Target: zinc finger DksA/TraR C4-type domain-containing protein from Candidatus Giovannonibacteria.

Target sequence: MAWDKYKASLLEEKSKLEKELSSIATKNPERPDEWEVKAPDMNPMVSDQSELADMFEELETQTGLEAQLEERLKHVNGALKRIEEDRFGKCSVCGKSIEEKRLDANPFAETCIKHMAR

Starting minibinder sequence: SNLELKIKQIEALRKIREMIEEVAKKPPEEITLKEVKKLARDIKKMLKEYKFSDSEILVVMKMAKGFFSGIDEELGDEVQKVINQ

Predicted complex (target, then binder):
């Protein structure tokens, strides 16, 4: 109840991120918490160096996007786990409440303002 | 961190492309099966070193196979042999 607005926002963000990731990646069946970039739609019989460069550039771009989305998803999942474990909104250094204004700006915050530079 | 690893993976992909292009600078008739086999093994080793998954490794190796198959089917077959290892 105390964290319902943050939990709802985080669940919505999680759903959006998972949808975006699914469009460019698939979950690793051997490591289910990891995502793998999908192969671009490519013609495997291409011998042109220009097209080879395009295929690598596309793969590099998708890898970068996947990395950014996965990192954000990890932060969202971490915040949701802290809510489940009754640790959300508590500073990991001193145990005191994290300022509501700080959580409103950054629901991933794990430290109060006093300890955030550490 | 995972982000730092992904950045290094992007750099590895760039280097792999350069390695393929370096071999391909030769006229097609001068490219040997031996050097394509060594290139394919070096690419696979680099992909493992940078912690690419098996499916990601397969994607990149198939890109290399497709490129060399377009030059000469036997060169592509050599890459396929390394994929199967």
């Amino acid at each position: 109840m105390a964290w319902d607005k943050y939990k709802a926002s985080l669940l919505e963000e999680k759903s959006k991120l998972e949808k975006e990731l699914s469009s460019i990646a698939t979950k690793n069946p051997e490591r289910p918490d990891e995502w793998e970039v999908k192969a671009p739609d490519m013609n495997p019989m291409v011998s042109d160096q220009s097209e080879l460069a395009d295929m690598f550039e596309e793969l590099e771009t998708q890898t970068g996007l996947e990395a950014q989305l996965e990192e954000r998803l990890k932060h969202v999942n971490g915040a949701l786990k802290r809510i489940e474990e009754d640790r959300f909104g508590k500073c990991s250094v001193c145990g005191k409440s994290i300022e509501e204004k700080r959580l409103d700006a950054n629901p991933f915050a794990e430290t109060c303002i006093k300890h955030m530079a550490r | 961190s995972n982000l730092e690893l992904k950045i290094k993976q992007i750099e590895a992909l760039r280097k792999i492309r350069e390695m393929i292009e370096e071999v391909a600078k030769k006229p097609p008739e001068e490219i040997t099966l031996k050097e394509v086999k060594k290139l394919a093994r070096d690419i696979k080793k680099m992909l493992k070193e940078y912690k690419f998954s098996d499916s990601e490794i397969l994607v990149v190796m198939k890109m290399a196979k497709g490129f060399f198959s377009g030059i000469d089917e036997e060169l592509g077959d050599e890459v396929q042999k390394v994929i199967n290892q």

All structures and effects on binding came from computational prediction, and none was measured.

## Variant 1: D54E and G66R

Both mutations fell in binder helix 3, where Asp54 had no steady contact and Gly66 grazed target Pro44, Met45 and Val46. Predicted binding was essentially unchanged, and the starting design remained the parent sequence. Arg66 reached target Met42 without evident benefit, while Glu54 found no partner.

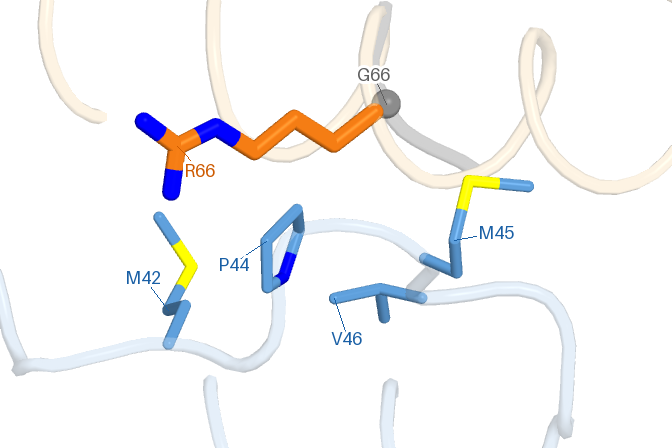
G66R near target Met42, Pro44, Met45 and Val46, with the old residue gray, the new one orange and target residues blue. In every panel, a dashed line is a polar contact in that particular model; only those that persist from model to model count as bonds in the text.

## Variant 2: L13N and S69V

Leu13 in binder helix 1 had rested against target Phe56, Leu59 and Glu60, and Ser69 in helix 3 against target Met45. The pair was predicted to be tolerated but was not kept. Val69 preserved its contact, whereas Asn13 retained only target Phe56, suggesting that leucine's other contacts were dispensable here.

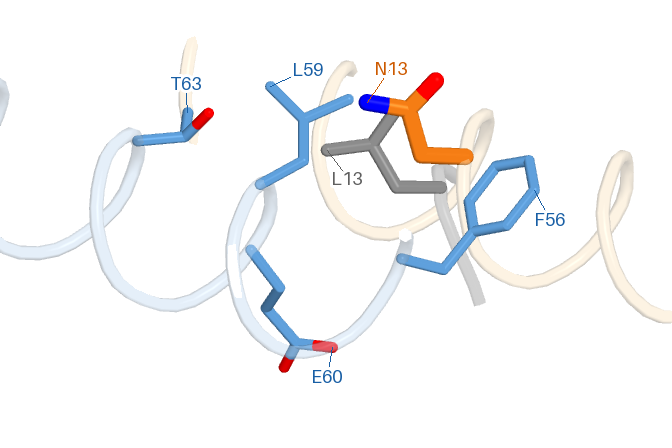
L13N beside target Phe56, Leu59, Glu60 and Thr63.

## Variant 3: E56H and V59M

In binder helix 3, Glu56 had touched target Glu36, and Val59 target Ala39. Predicted affinity increased, making this the parent sequence. His56 hydrogen-bonded to target Glu36 and the Val37 backbone, while Met59 covered target Ala39 and Pro40. Relief of charge repulsion, wider nonpolar contact or both may have helped.

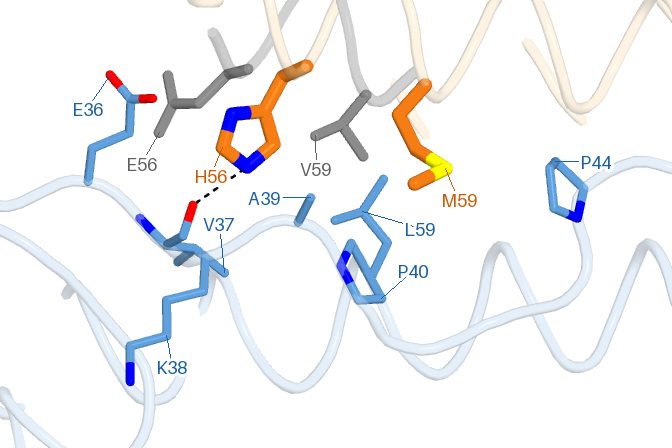
E56H and V59M along target Glu36 to Pro40.

## Variant 4: K6E and R14K

In binder helix 1, Lys6 had contacted the target's Trp35 backbone, Glu66 and Ala67, and Arg14 had formed a salt bridge with target Glu60. The variant ranked lower and was discarded. Glu6 kept only the Ala67 contact, and Lys14 touched Glu60 without a bridge. These losses probably outweighed a new bridge from binder Arg17 to target Glu57.

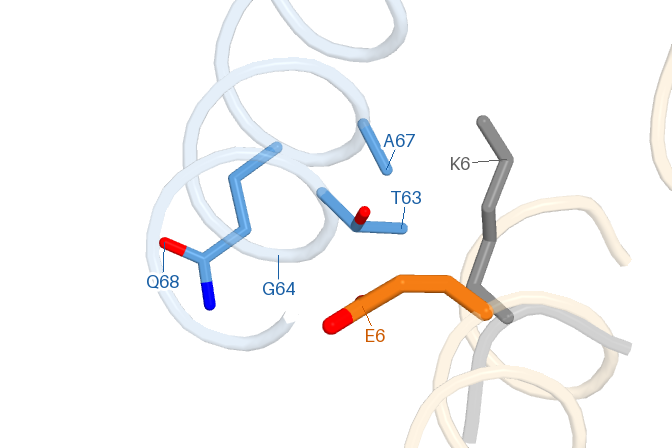
K6E near target Thr63 and Ala67, with the old binder overlaid on the new pose.

## Variant 5: I10V and K51E

Binder Ile10 in helix 1 had lain against target Glu60 and Thr63, while loop residue Lys51 skimmed target Arg31. Predicted affinity held level, and the parent sequence stayed. Glu51 had no steady contact, but Val10 kept both of isoleucine's partners, so a smaller nonpolar side chain seemed sufficient.

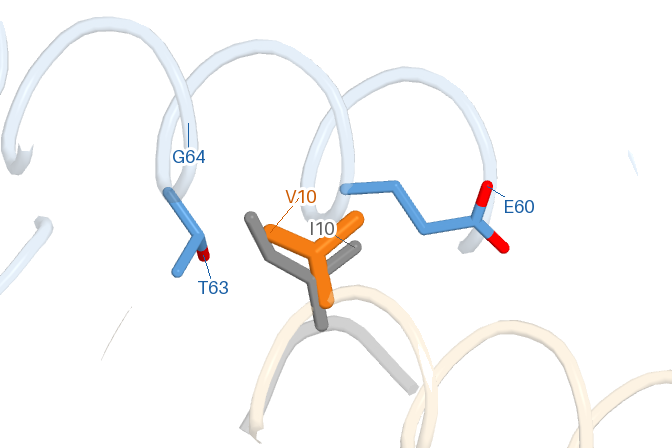
I10V beside target Glu60, Thr63 and Gly64.

## Variant 6: I10T and G70N

Binder Ile10 had contacted target Glu60 and Thr63, and Gly70 in helix 3 had just reached target Ser47. Predicted binding was weaker, so neither mutation was kept. Asn70 hydrogen-bonded to the Ser47 backbone, but Thr10 lost target Thr63. Since similarly sized valine had been tolerated, threonine's polarity was a plausible cause, though it was not tested alone.

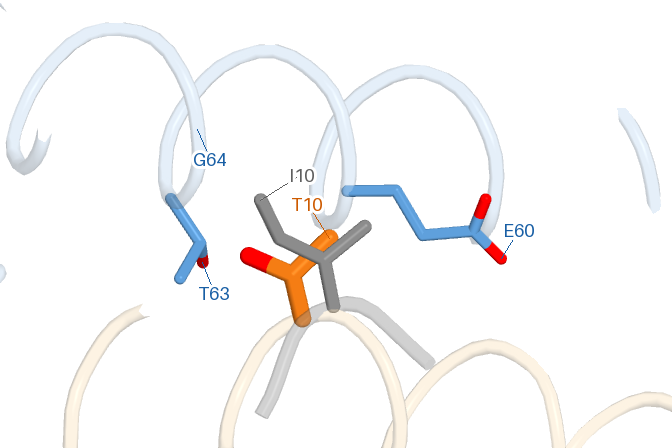
I10T beside target Glu60, Thr63 and Gly64.

## Variant 7: H56I and G70M

Binder His56 had hydrogen-bonded to target Glu36 and Val37, while Gly70 brushed target Ser47. This variant was expected to be a stronger binder and became the parent sequence. Ile56 lay along target Val37, Lys38 and Ala39, and Met70 against target Ser47 and Asp48. The added packing apparently more than replaced the lost hydrogen bonds.

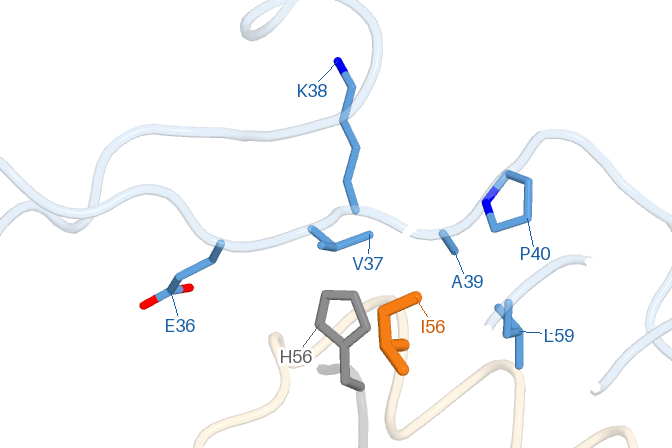
H56I along target Glu36 to Pro40.

## Variant 8: I7F and E22K

Neither Ile7 nor Glu22 in binder helix 1 had a steady target contact. The variant ranked about level and was set aside. The replacements also made no lasting contact, which probably explained the result.

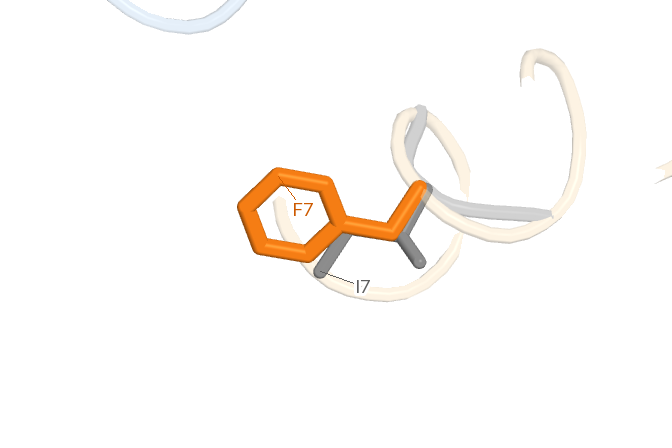
I7F, with no target residue near enough to draw.

## Variant 9: K6R and M63L

Binder Lys6 had engaged target Trp35, Glu66, Ala67 and Glu70, while Met63 in helix 3 sat among target Pro44, Leu52, Met55, Phe56 and Leu59. The mutations were predicted to be advantageous, and both entered the parent sequence. Arg6 kept lysine's contacts and added target Val37 and Thr63. Leu63 gained target Met42 but gave up Leu52 and Leu59. Either arginine's reach or leucine's fit could have been responsible.

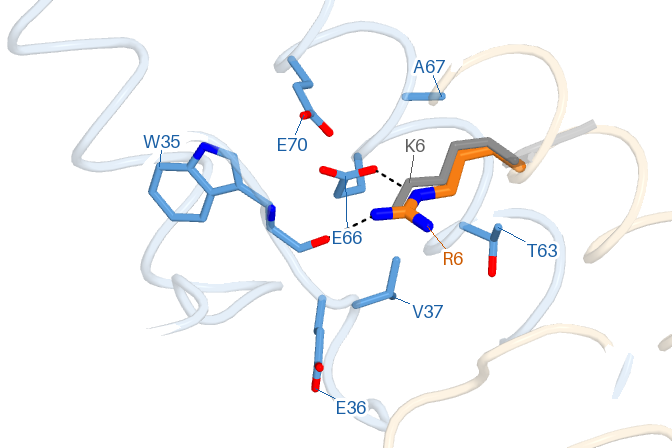
K6R among target Trp35, Val37, Thr63, Glu66 and Glu70.

## Variant 10: N2D and L13Q

Asn2 in binder helix 1 had hydrogen-bonded to target Glu70, and Leu13 had covered target Phe56, Leu59 and Glu60. Predicted affinity decreased sharply, and the pair was dropped. Asp2 switched to a salt bridge with target Lys74. Gln13 hydrogen-bonded to target Thr63 and the Glu60 backbone but left Phe56, which the tolerated Asn13 had retained. That loss, or added negative charge near target Glu70, may have been costly.

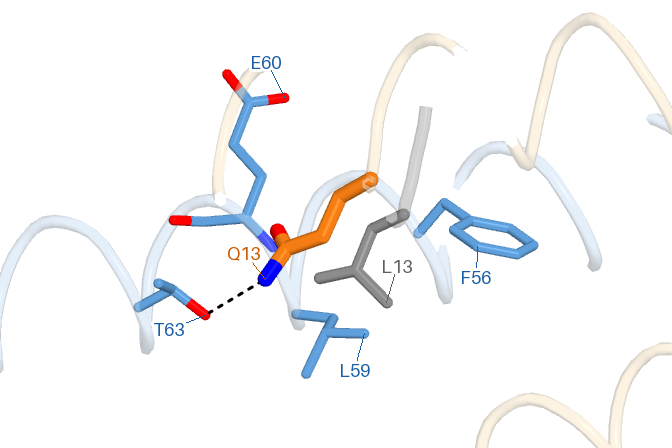
L13Q beside target Phe56, Leu59, Glu60 and Thr63.

## Variant 11: R17K and E21K

In binder helix 1, Arg17 had leaned on target Ala53 and Phe56, and Glu21 on target Gln49. Predicted binding was similar, leaving the parent sequence in place. Lys17 kept both contacts, probably through its comparably long hydrocarbon stem, while Lys21 only grazed Gln49.

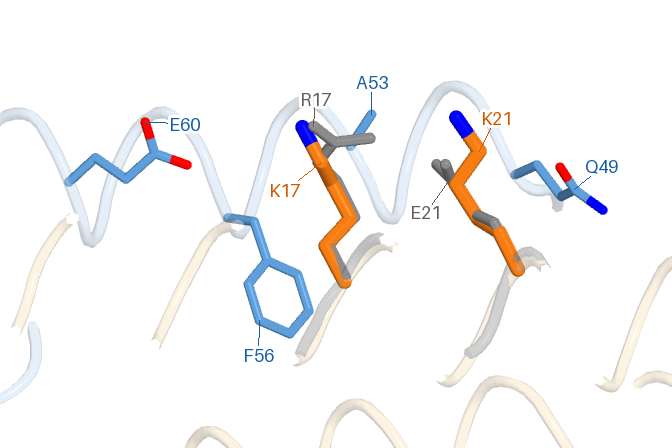
R17K and E21K near target Gln49, Ala53 and Phe56.

## Variant 12: E21A and M70S

Binder Glu21 had touched target Gln49, and Met70 target Ser47 and Asp48. Shortening both was predicted to be tolerated, though it was not adopted. Ala21 scarcely reached Gln49, and Ser70 hydrogen-bonded to the Ser47 backbone. Neither long side chain seemed essential.

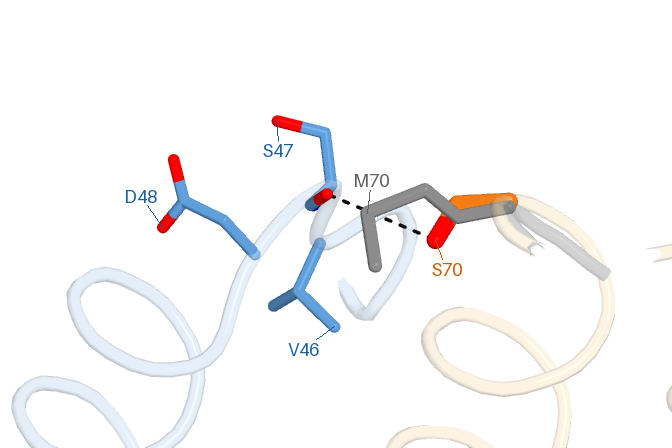
M70S beside target Val46, Ser47 and Asp48.

## Variant 13: E21H and K62I

Binder Glu21 had met target Gln49, and Lys62 in helix 3 target Pro44. The variant was expected to be a weaker binder and was discarded. His21 hydrogen-bonded to Gln49 and Ile62 still touched Pro44, so the local contacts offered no explanation. Binder Leu63, however, lost target Met42 and Phe56, a possible indirect cost.

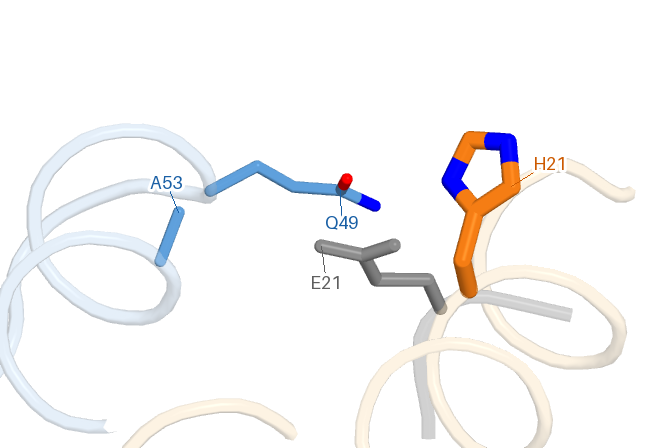
E21H near target Gln49 and Ala53.

## Variant 14: I56E and M59L

Binder Ile56 had rested on target Lys38 and Ala39, and Met59 on target Ala39 and Met42. The pair was predicted to be severely damaging and was not kept. Binder Glu56 hydrogen-bonded to the target's Val37 backbone but sat near its Glu36, probably restoring repulsion. Binder Leu59 also traded target Met42 for target Leu59.

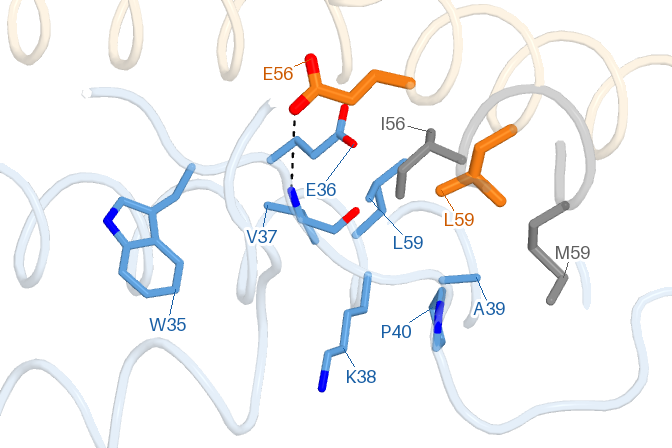
I56E and M59L near target Glu36, Val37, Ala39 and Leu59.

## Variant 15: L13V and L63F

Binder Leu13 had touched target Phe56, Leu59 and Glu60, and Leu63 target Met42, Pro44, Met55 and Phe56. The variant ranked far lower, so the parent sequence stood. Val13 lost target Glu60, and Phe63 spread along the target loop while leaving Phe56. Binder Ser53 and Ser55 lost their hydrogen bonds to the target backbone, suggesting that the altered side-chain sizes shifted the interface.

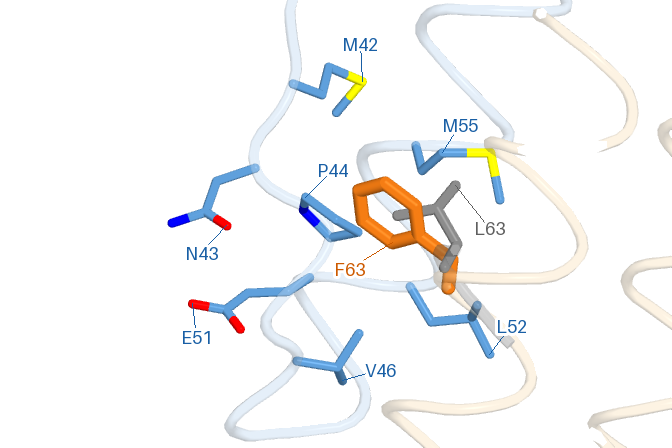
L63F among target Met42, Pro44, Val46, Leu52 and Met55.

## Variant 16: R6K and S55T

Binder Arg6 had linked target Trp35 and Val37 with Thr63, Glu66, Ala67 and Glu70. Ser55 in binder helix 3 had hydrogen-bonded to the target's Ala39 backbone. Predicted binding was much weaker, and both mutations were dropped. Lys6 lost target Val37, Thr63 and Glu70, and Thr55 lost the hydrogen bond. Either change could have loosened the hold on the target's strand and adjoining loop.

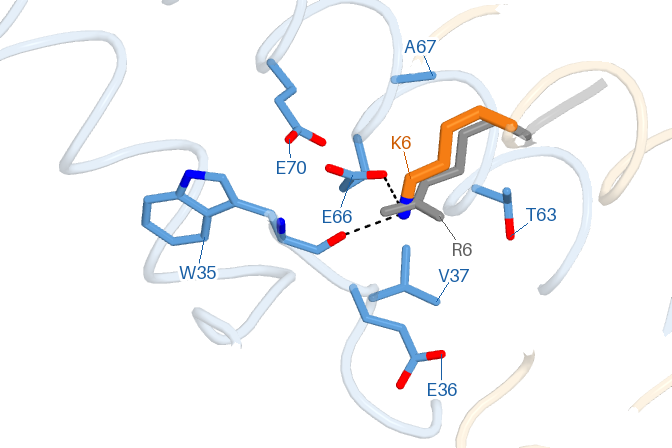
R6K among target Trp35, Val37, Thr63, Glu66 and Glu70.

## Final design

Variant 9 was the best overall, carrying K6R, E56I, V59M, M63L and G70M. It ranked far higher than the start, and its interface was predicted with confidence.

Final sequence: SNLELRIKQIEALRKIREMIEEVAKKPPEEITLKEVKKLARDIKKMLKEYKFSDSIILMVMKLAKGFFSMIDEELGDEVQKVINQ

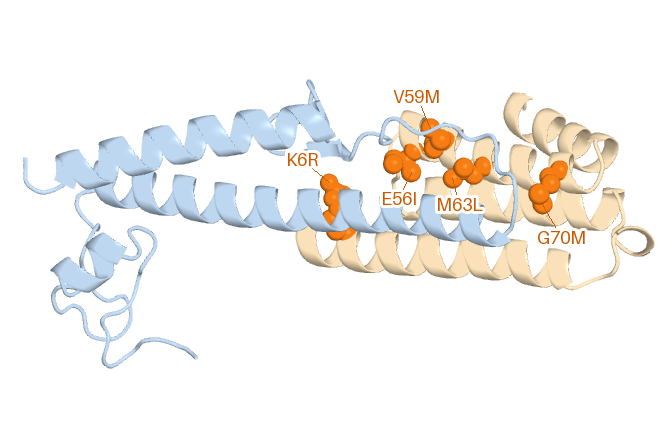
The final complex, with the target pale blue, the binder pale orange and side chains that differ from the start as orange spheres.

## What the predictions favored

Mutations came in pairs, so preferences at single positions remained inferences. The predictions favored a nonpolar face around target Phe56, formed by binder Leu13, Ile16, Ile20, Val60, Leu63 and the stem of Arg17 or Lys17, with isoleucine or valine nearby at position 10. Along target Lys38 to Met42, they favored hydrophobic Ile56 and Met59 on the binder, beside small serines at 53 and 55 that hydrogen-bonded to the target backbone. The target's acidic Glu60, Glu66 and Glu70 suited binder arginines at 6 and 14 and neutral Asn2.

Binder positions 7, 22, 51 and 54 accepted the substitutions tried, and position 70 took methionine or serine. The predictions disfavored variants with acidic residues at binder positions 2, 6 or 56, threonine at 10 or 55, glutamine or valine at 13, or an aromatic ring at 63. New hydrogen bonds did not appear to make up for nearby like charges or lost packing around target Phe56.